The target is a retron-type RNA-directed DNA polymerase-like protein from Gammaproteobacteria.

Target sequence: MNKTKGCLIANFATVPTSESKFLGFTFKTGRILIHPNSLQRFKQQVRRLTNRNWGVAMEYQLFKTSQYLRGWIHYFGIANCYQLCVELDQWIRRRIRMAYWRQWRKPRTKVRNLMSRGVHVRTAVACGITSKGPWRSSKTPGIQQALSNAYLKSQGLFALRDGWIRLHHSK

Starting nanobody, numbered sequentially along the chain: QVQLVESGGGLVQVGGSLRLSCVVSGSIPEYAIMGWYRQAPGKRREMVADIGGNGGPLYAGSVKGRFTISRDNAKKTSYLQMNNVKPEDTGVYYCRLRAGGSYWGQGTQVTVSS

The predicted pose of the binder on its target:
């Protein structure tokens, strides 16, 4: 026992000990909010799923990441968390851009992939030969142009914001 | 072995409509991305539209608003609906499947005449 019982152990990740923690929310002034522990666990899982060293095809990585995001927002989307979803989406996209950037290992490959996604040759070359690390590179205009929000969505990346809106505006 | 077979190409008048189909034989991973590319004589092959398994479509600027990509996973088929076609849409259209690697069809000719 457990306690843990079906839920215990792995439960509130890293150690849930009560039903209120099992629910994953807090309540404040008539509003349902996401508990900080739930958010921390979410971020941990996303870091694993968007790990730039995972080495799987980007199509697969986007698919697996999106499965998790859909499940998460399906459960937590009842919370008043629109702005949080927007911010998390931005963070997730940045991590995905780093994963793309890491898989394009050589400068020539980086330039080719940027150009194939609509970046002009001059900008693509400037971005592709940079000495910046993946995190700093993920914010450059060339990379954000090539791996735009629309592009990533078309490749299968789910946005929490879209899921939240669907839950709060459907009838 | 994955094979892609395009159909639906042919002659179409300026302003007309044409629907291209691409049937995939073999096993398709759920995460695969399907797309359509085209190549006009003397030009490089260019992207026309992409669509992921759970993503929305992406279009080249030159076809946005006129072409629509869709997919039917049960039939393992992608479609490119071409409306209001223009002479510059003439070329060989290729179906593409991406799942780590890329698979291409043989291509189907589309010719826009006045």
């Amino acid at each position: 026992m457990n306690k843990t019982k079906g839920c215990l152990i792995a439960n509130f990740a890293t150690v849930p000990t009560s039903e209120s923690k099992f629910l994953g929310f807090t309540f404040k002034t008539g509003r349902i909010l996401i508990h900080p522990n739930s958010l921390q666990r979410f971020k941990q899982q996303v870091r694993r799923l968007t790990n730039r060293n995972w080495g799987v095809a980007m199509e697969y990585q986007l698919f697996k990441t999106s499965q998790y995001l859909r499940g998460w927002i399906h459960y937590f989307g009842i919370a008043n968390c629109y702005q949080l979803c927007v911010e998390l989406d931005q963070w997730i996209r940045r991590r995905i851009r780093m994963a793309y950037w890491r898989q394009w290992r050589k400068p020539r490959t980086k330039v080719r992939n940027l150009m194939s996604r609509g970046v002009h040759v001059r900008t693509a070359v400037a971005c592709g030969i940079t000495s910046k690390g993946p995190w700093r590179s993920s914010k450059t205009p060339g990379i954000q142009q090539a791996l735009s929000n629309a592009y990533l969505k078309s490749q299968g990346l789910f946005a929490l914001r879209d899921g939240w809106i669907r839950l709060h505006h459907s009838k | 072995q994955v094979q892609l077979v395009e159909s639906g190409g042919g002659l179409v008048q300026v302003g007309g409509s044409l629907r291209l189909s691409c049937v995939v034989s073999g096993s398709i991973p759920e995460y695969a991305i399907m797309g359509w590319y085209r190549q006009a004589p003397g030009k490089r092959r260019e992207m026309v539209a992409d669509i992921g398994g759970n993503g929305g479509p992406l279009y080249a600027g030159s076809v946005k608003g006129r072409f629509t990509i869709s997919r039917d996973n049960a039939k393992k088929t992608s479609y490119l609906q071409m409306n209001n076609v223009k002479p510059e849409d003439t070329g060989v259209y290729y179906c593409r499947l991406r799942a780590g690697g890329s698979y291409w069809g043989q291509g189907t000719q589309v010719t826009v005449s006045s």

All structures and outcomes here are model predictions, and none comes from an experiment.

Q: The binder's Ile33, in CDR1, packs against the target's Glu59 and Gln155. Does I33V weaken predicted binding?

A: No, it strengthens it, and this variant becomes the baseline. Valine keeps the packing on Gln155 and gives up Glu59. A smaller branched side chain may fit more comfortably between these polar target residues.

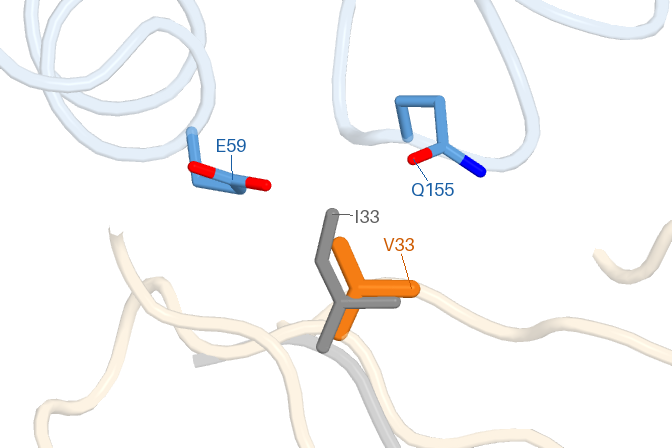
I33V beside the target's Glu59 and Gln155, with the old side chain gray, the new one orange and target residues blue. The close-ups each come from a single predicted structure, whose polar contacts are dashed; the discussion ignores those that don't recur across predictions.

Q: The binder's Glu30, in CDR1, rests on the target's Phe63, and Gly100, in CDR3, hydrogen-bonds through its backbone to the target's Glu59. Might E30M with G100K make a weaker binder?

A: Yes, a much weaker one is predicted, so the baseline stays. Met30 still rests on Phe63, but Lys100 loses the bond and only grazes the target's Ala57. The binder's Asn54 also lets go of the target's Arg70. The lost backbone bond is a plausible cause, though the pair cannot be separated here.

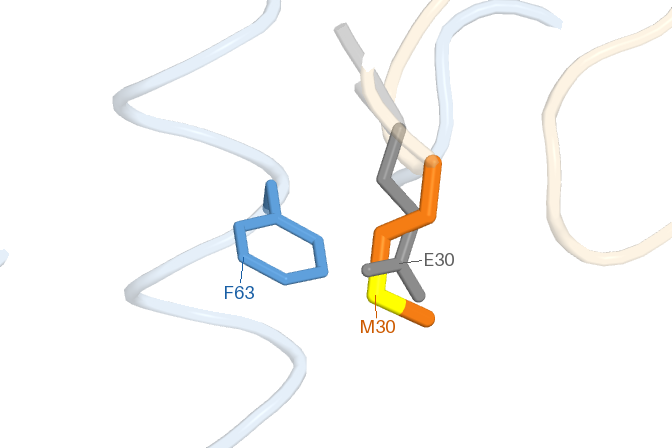
E30M beside the target's Phe63.

Q: The binder's Tyr31, in CDR1, lies against the target's Glu59, Tyr60 and Phe63, while Gly100 bonds to Glu59. Is Y31W with G100S a favourable change?

A: No, it is modelled as unfavourable. Trp31 covers the same residues and the binder's Val33 now reaches Glu59, but Ser100 holds no steady contact and the binder's Asn54 stops packing on the target's Arg70. Even a small side chain may disturb the backbone at position 100, although the bulkier ring could also be responsible.

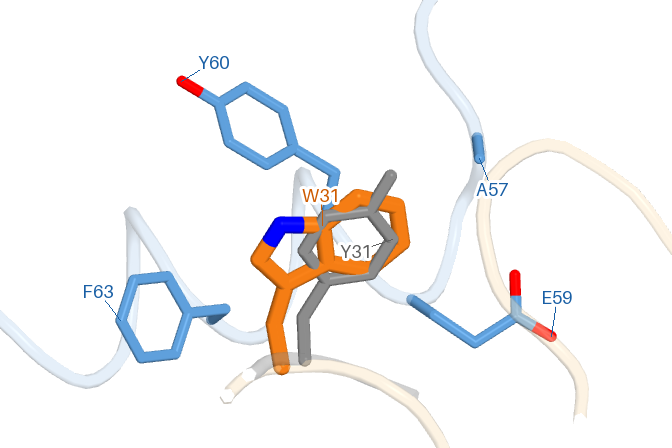
Y31W with the target's Ala57, Glu59, Tyr60 and Phe63.

Q: The binder's Gly55, in CDR2, brushes the target's Lys153 and Gly156, and Gly100 bonds to Glu59. Is G55Y with G100H an upgrade over the baseline?

A: No, it is a large predicted downgrade. The variant cannot be placed on the target with confidence, so no new contacts can be described. Replacing two glycines with rings may crowd the interface or restrict the loops, but neither substitution can be singled out.

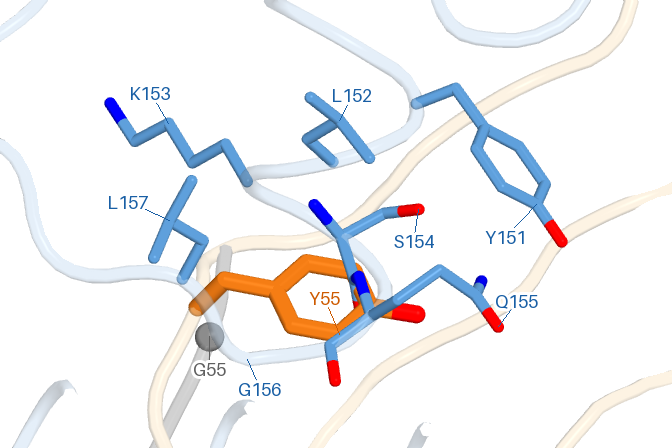
G55Y near the target's Tyr151 to Leu157, with the variant laid onto the baseline's pose.

Q: The binder's Asn54, in CDR2, packs on the target's Arg70 and hydrogen-bonds to it through its backbone. What would you anticipate from N54D?

A: The prediction is a decline. Asp54 forms a salt bridge with Arg70 in place of the earlier contacts. A charged group is costly to strip of water, and on this short side chain the new pairing may not repay that cost.

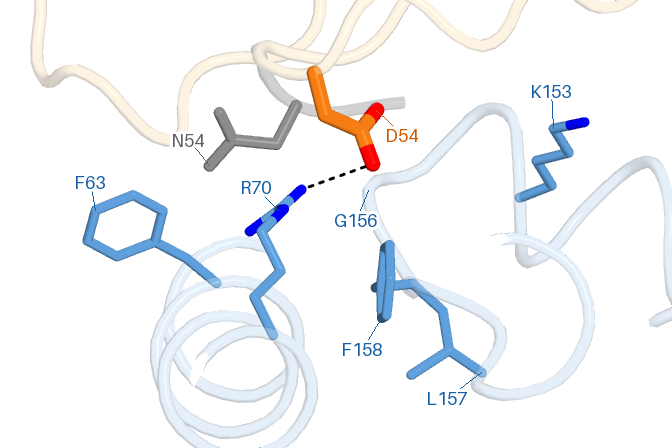
N54D with the target's Arg70, Phe63, Lys153 and Gly156 to Phe158.

Q: The binder's Leu58, in CDR2, packs against Ala150, Tyr151 and Ser154 on a target helix. Is L58S tolerated without loss of affinity?

A: No, predicted affinity falls sharply. Ser58 makes only glancing contact with Ser154, and the binder's Asn54 stops packing on the target's Arg70. Serine is probably too small and polar to cover the helix surface that leucine shields from water.

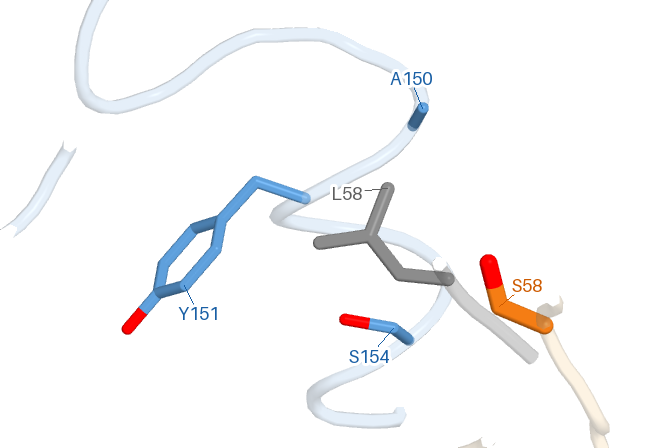
L58S opposite the target's Ala150, Tyr151 and Ser154.

Q: The binder's Arg98, in CDR3, hydrogen-bonds to the target's Gln155 and sits near the like charge of the target's Arg117. Does R98W make a weaker binder?

A: Yes, far weaker in the model, which finds no reliable placement for it. Any relief from charge repulsion seems outweighed. A rigid tryptophan probably cannot match arginine's reach and hydrogen bonding, and it offers no positive charge to the target's nearby Glu59.

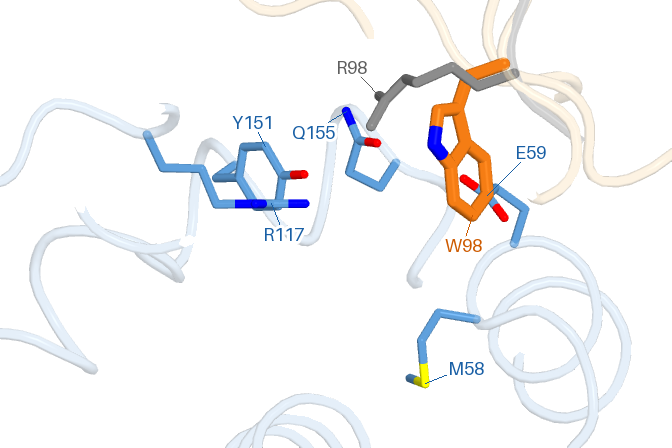
R98W near the target's Glu59, Arg117, Tyr151 and Gln155, with the variant laid onto the baseline's pose.

Q: The binder's Glu30 rests on the target's Phe63, while Gly53, in CDR2, has no lasting target contact. Might E30Q with G53P weaken binding?

A: No, predicted binding is stronger, and both substitutions join I33V in the baseline. Gln30 stays on Phe63 and Pro53 lightly touches the target's Gly156, although the binder's Asn54 loses its backbone bond to the target's Arg70. Proline may steady the loop, or a neutral residue may suit Phe63, but the credit belongs to the pair.

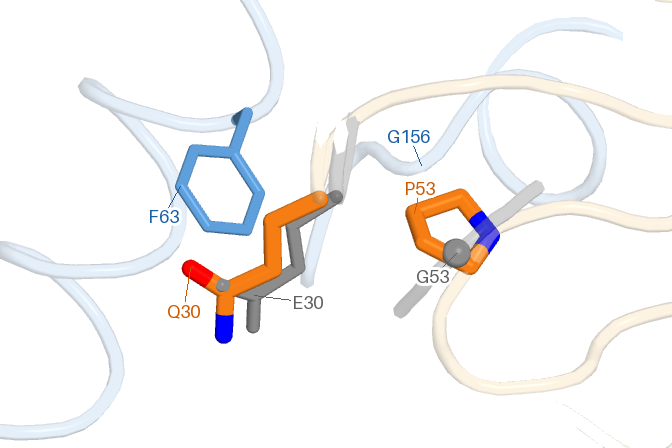
E30Q and G53P with the target's Phe63 and Gly156.

Q: The binder's Gly100 still bonds through its backbone to the target's Glu59. Is G100K on its own favourable?

A: No, it is strongly unfavourable in the prediction. The nanobody adopts a different pose, with Lys100 grazing His169, Ser170 and Lys171 at the target's C-terminus. This substitution is thus damaging by itself. Every replacement of Gly100 so far comes without the Glu59 bond, suggesting that this spot needs glycine's small size or backbone freedom.

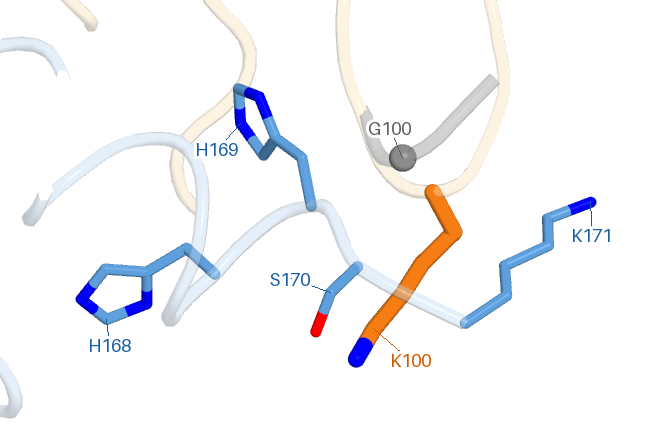
G100K near the target's His168 to Lys171, with the old binder laid onto the new pose.

Q: In CDR2, the binder's Gly52 makes a backbone-to-backbone hydrogen bond with the target's Ser154, and Gly55 skims the target's Lys153. Is G52S with G55Q an upgrade?

A: No, it is a computed downgrade. Ser52 keeps the bond and adds packing on the target's Gln155, while Gln55 lies against Lys153, Gly156, Leu157 and Phe158. The binder's Asn54 even regains its backbone bond to the target's Arg70. These contacts do not explain the decline, though losing either glycine might strain the loop.

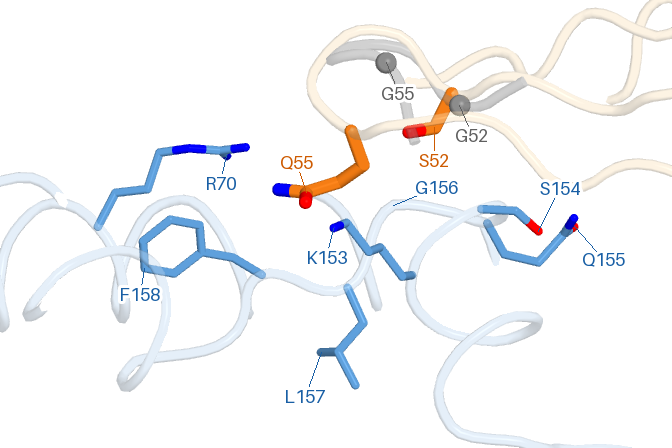
G55Q and G52S with the target's Arg70 and Lys153 to Phe158.

Q: The binder's Ile51, in CDR2, makes only faint contact with the target's Ser154. What would you expect from I51L?

A: An improvement is predicted, and I51L is carried into the baseline. Leu51 touches Ser154 just as faintly, but the binder's Asn54 gains hydrogen bonds to the target's Arg70 and the backbone of Gly156, and packs on Gly156. The benefit is probably indirect, with leucine adjusting how the loop sits.

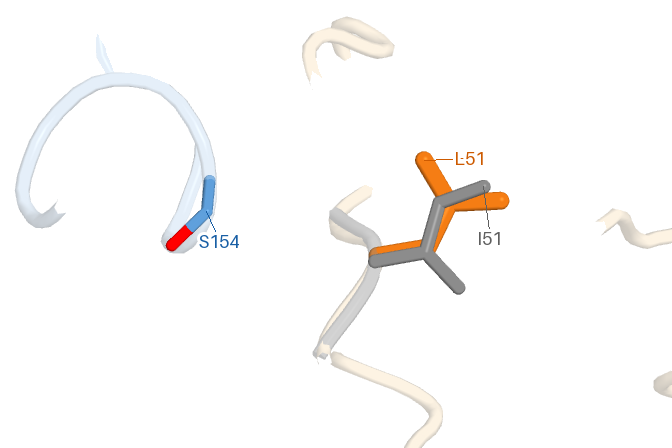
I51L beside the target's Ser154.

Q: The binder's Leu51 brushes the target's Ser154, and Gly55 brushes both Lys153 and Ser154. Is L51S with G55Y tolerated?

A: No, modelled affinity drops. Ser51 still brushes Ser154, and Tyr55 only skims Lys153 despite its size. Such small changes in contact explain little. Serine may remove hydrophobic support from CDR2, or the loop may need Gly55.

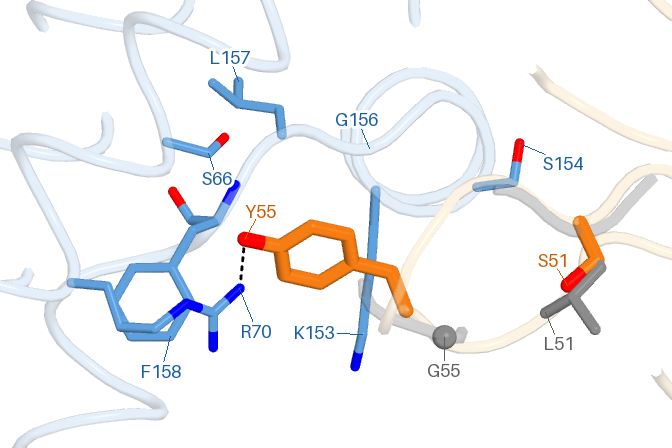
G55Y and L51S with the target's Ser66, Arg70, Lys153, Ser154 and Gly156 to Phe158.

Q: The binder's Tyr31 packs on the target's Glu59, Tyr60 and Phe63. Does Y31L weaken binding?

A: Yes, predicted binding is much weaker. The pose shifts, leaving Leu31 on the target's Phe63, Ser66, Gln67 and Arg70. The binder's Gln30 leaves Phe63, Gly52 loses its bond to the target's Ser154, and Asn54 loses its bond to Arg70. Tyrosine's flat ring probably fits this aromatic patch in a way that holds the other contacts in register.

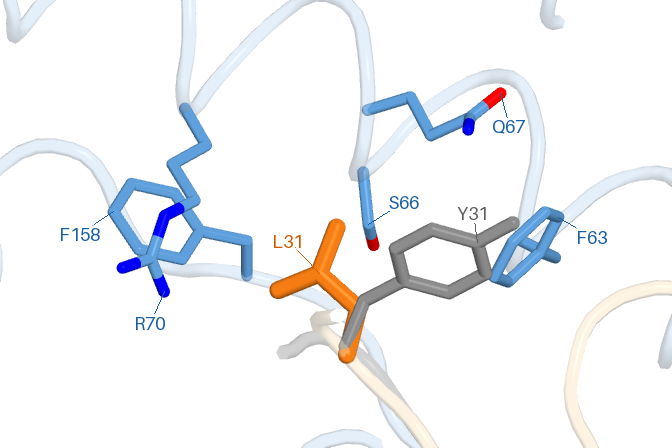
Y31L with the target's Phe63, Ser66, Gln67, Arg70 and Phe158, with the old binder laid onto the new pose.

Q: The binder's Asn54 hydrogen-bonds to the target's Ser66, Arg70 and the backbone of Gly156, and also packs on Gly156. Might N54E make a weaker binder?

A: No, it is predicted to be about equivalent, and the baseline keeps asparagine. Glu54 trades the hydrogen bonds for a salt bridge with Arg70 and packs on the target's Gly156 and Phe158. Its extra length may let it compensate better than aspartate, though N54D is tested on an earlier baseline.

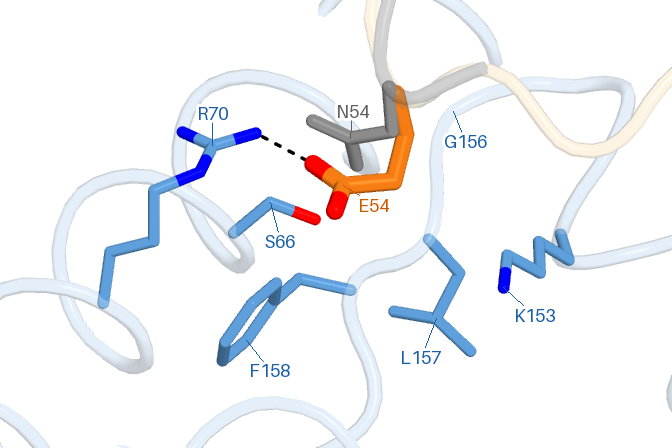
N54E with the target's Ser66, Arg70, Lys153 and Gly156 to Phe158.

Q: The binder's Asp50, in CDR2, hydrogen-bonds to the target's Gln155. Is D50R favourable?

A: No, the model finds it unfavourable. Arg50 also bonds to Gln155, but brings a positive charge close to the target's Arg117. The binder's Arg98 loses its own Gln155 bond and packs on the target's Glu59, while Leu58 slips off the target's Ala150. Repulsion and crowding probably unsettle this polar cluster.

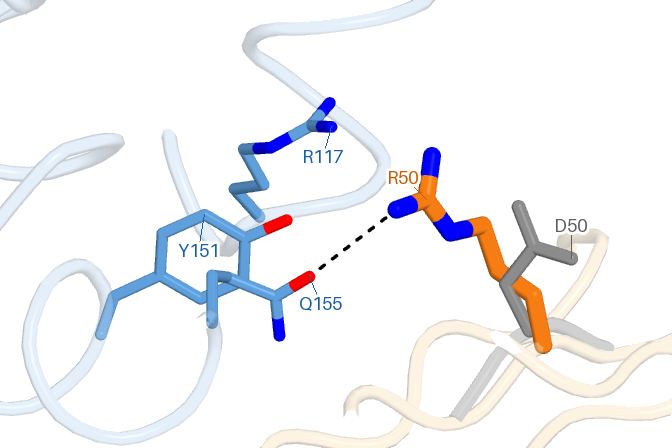
D50R with the target's Arg117, Tyr151 and Gln155, with the old binder laid onto the new pose.

Q: The binder's Gln30 rests on the target's Phe63. Is Q30D an upgrade over the baseline?

A: No, it is a sideways move in the prediction, so glutamine stays. Asp30 packs on Phe63 too, and the binder's Arg98 sits closer to the target's Arg117. Glutamate, methionine, glutamine and aspartate all make the Phe63 contact, suggesting that it depends little on side-chain chemistry.

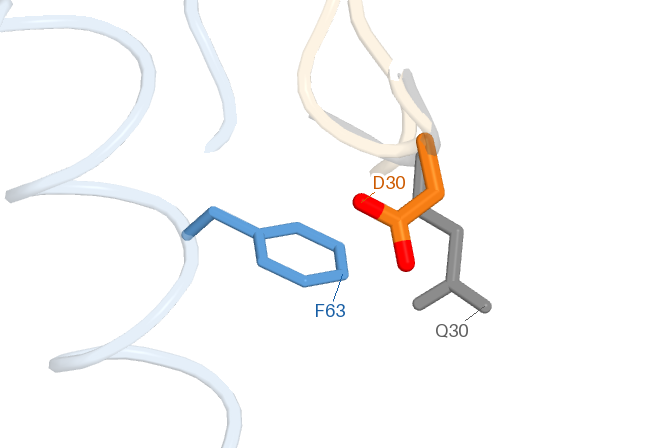
Q30D beside the target's Phe63.

Q: The binder's Asn54 bonds to the target's Ser66, Arg70 and Gly156. What would you anticipate from N54K?

A: Essentially no change is predicted, and the baseline is retained. Lys54 loses those bonds and packs on Arg70 despite their like charges, while the binder's Arg98 again approaches the target's Arg117. The contacts do not explain why this costs so little. Since glutamate and lysine fare alike, charge probably matters little for a long, flexible side chain here.

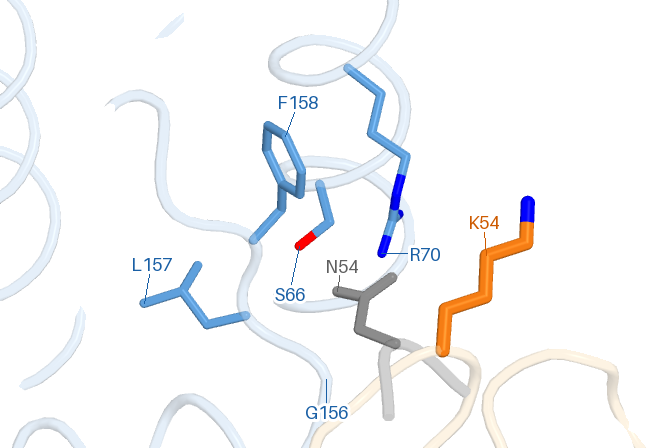
N54K with the target's Ser66, Arg70 and Gly156 to Phe158.

The best design overall carries E30Q, I33V, I51L and G53P. It is predicted to bind far better than the starting nanobody, with a confidently modelled interface.

Final sequence: QVQLVESGGGLVQVGGSLRLSCVVSGSIPQYAVMGWYRQAPGKRREMVADLGPNGGPLYAGSVKGRFTISRDNAKKTSYLQMNNVKPEDTGVYYCRLRAGGSYWGQGTQVTVSS

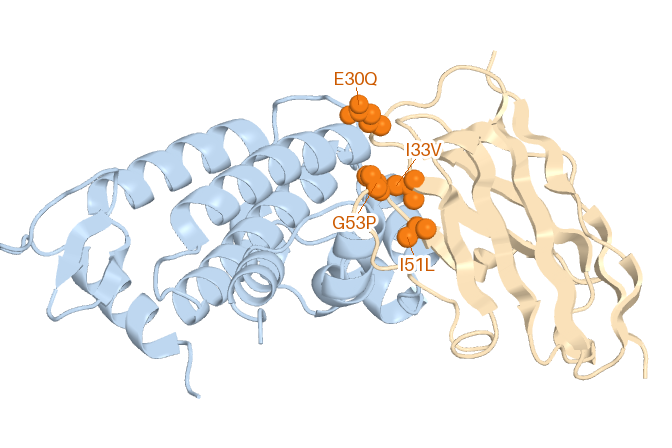
The whole final complex, with the target pale blue, the binder pale orange and the side chains that differ from the start as orange spheres.

The predictions favour a binder that spans two target patches, one around Glu59, Tyr60 and Phe63 and the other from Ala150 to Gly156. On the first, they favour tyrosine at binder position 31 for aromatic packing and glycine at 100 for the backbone bond to Glu59. Arginine at 98 links the patches, forming a salt bridge with Glu59 and a hydrogen bond to Gln155.

On the second patch, the preferred binder residues are a hydrophobic leucine at 58 against Ala150 and Tyr151, a compact valine at 33 and an aspartate at 50 beside Gln155, and leucine at 51, apparently to seat CDR2. Gly52 supplies a backbone bond to the target's Ser154, and Pro53, introduced together with Gln30, packs on the target's Gly156. Binder positions 30 and 54 are more forgiving, although aspartate at 54 fares worse than asparagine.

The predictions argue against replacing the binder's Gly100, putting leucine at 31, serine at 58 or tryptophan at 98, and placing arginine at 50 near the target's Arg117. Gly52 and Gly55 are also safer kept, though they are only ever changed in paired substitutions. An added salt bridge or extra packing does not by itself bring stronger predicted binding to this target.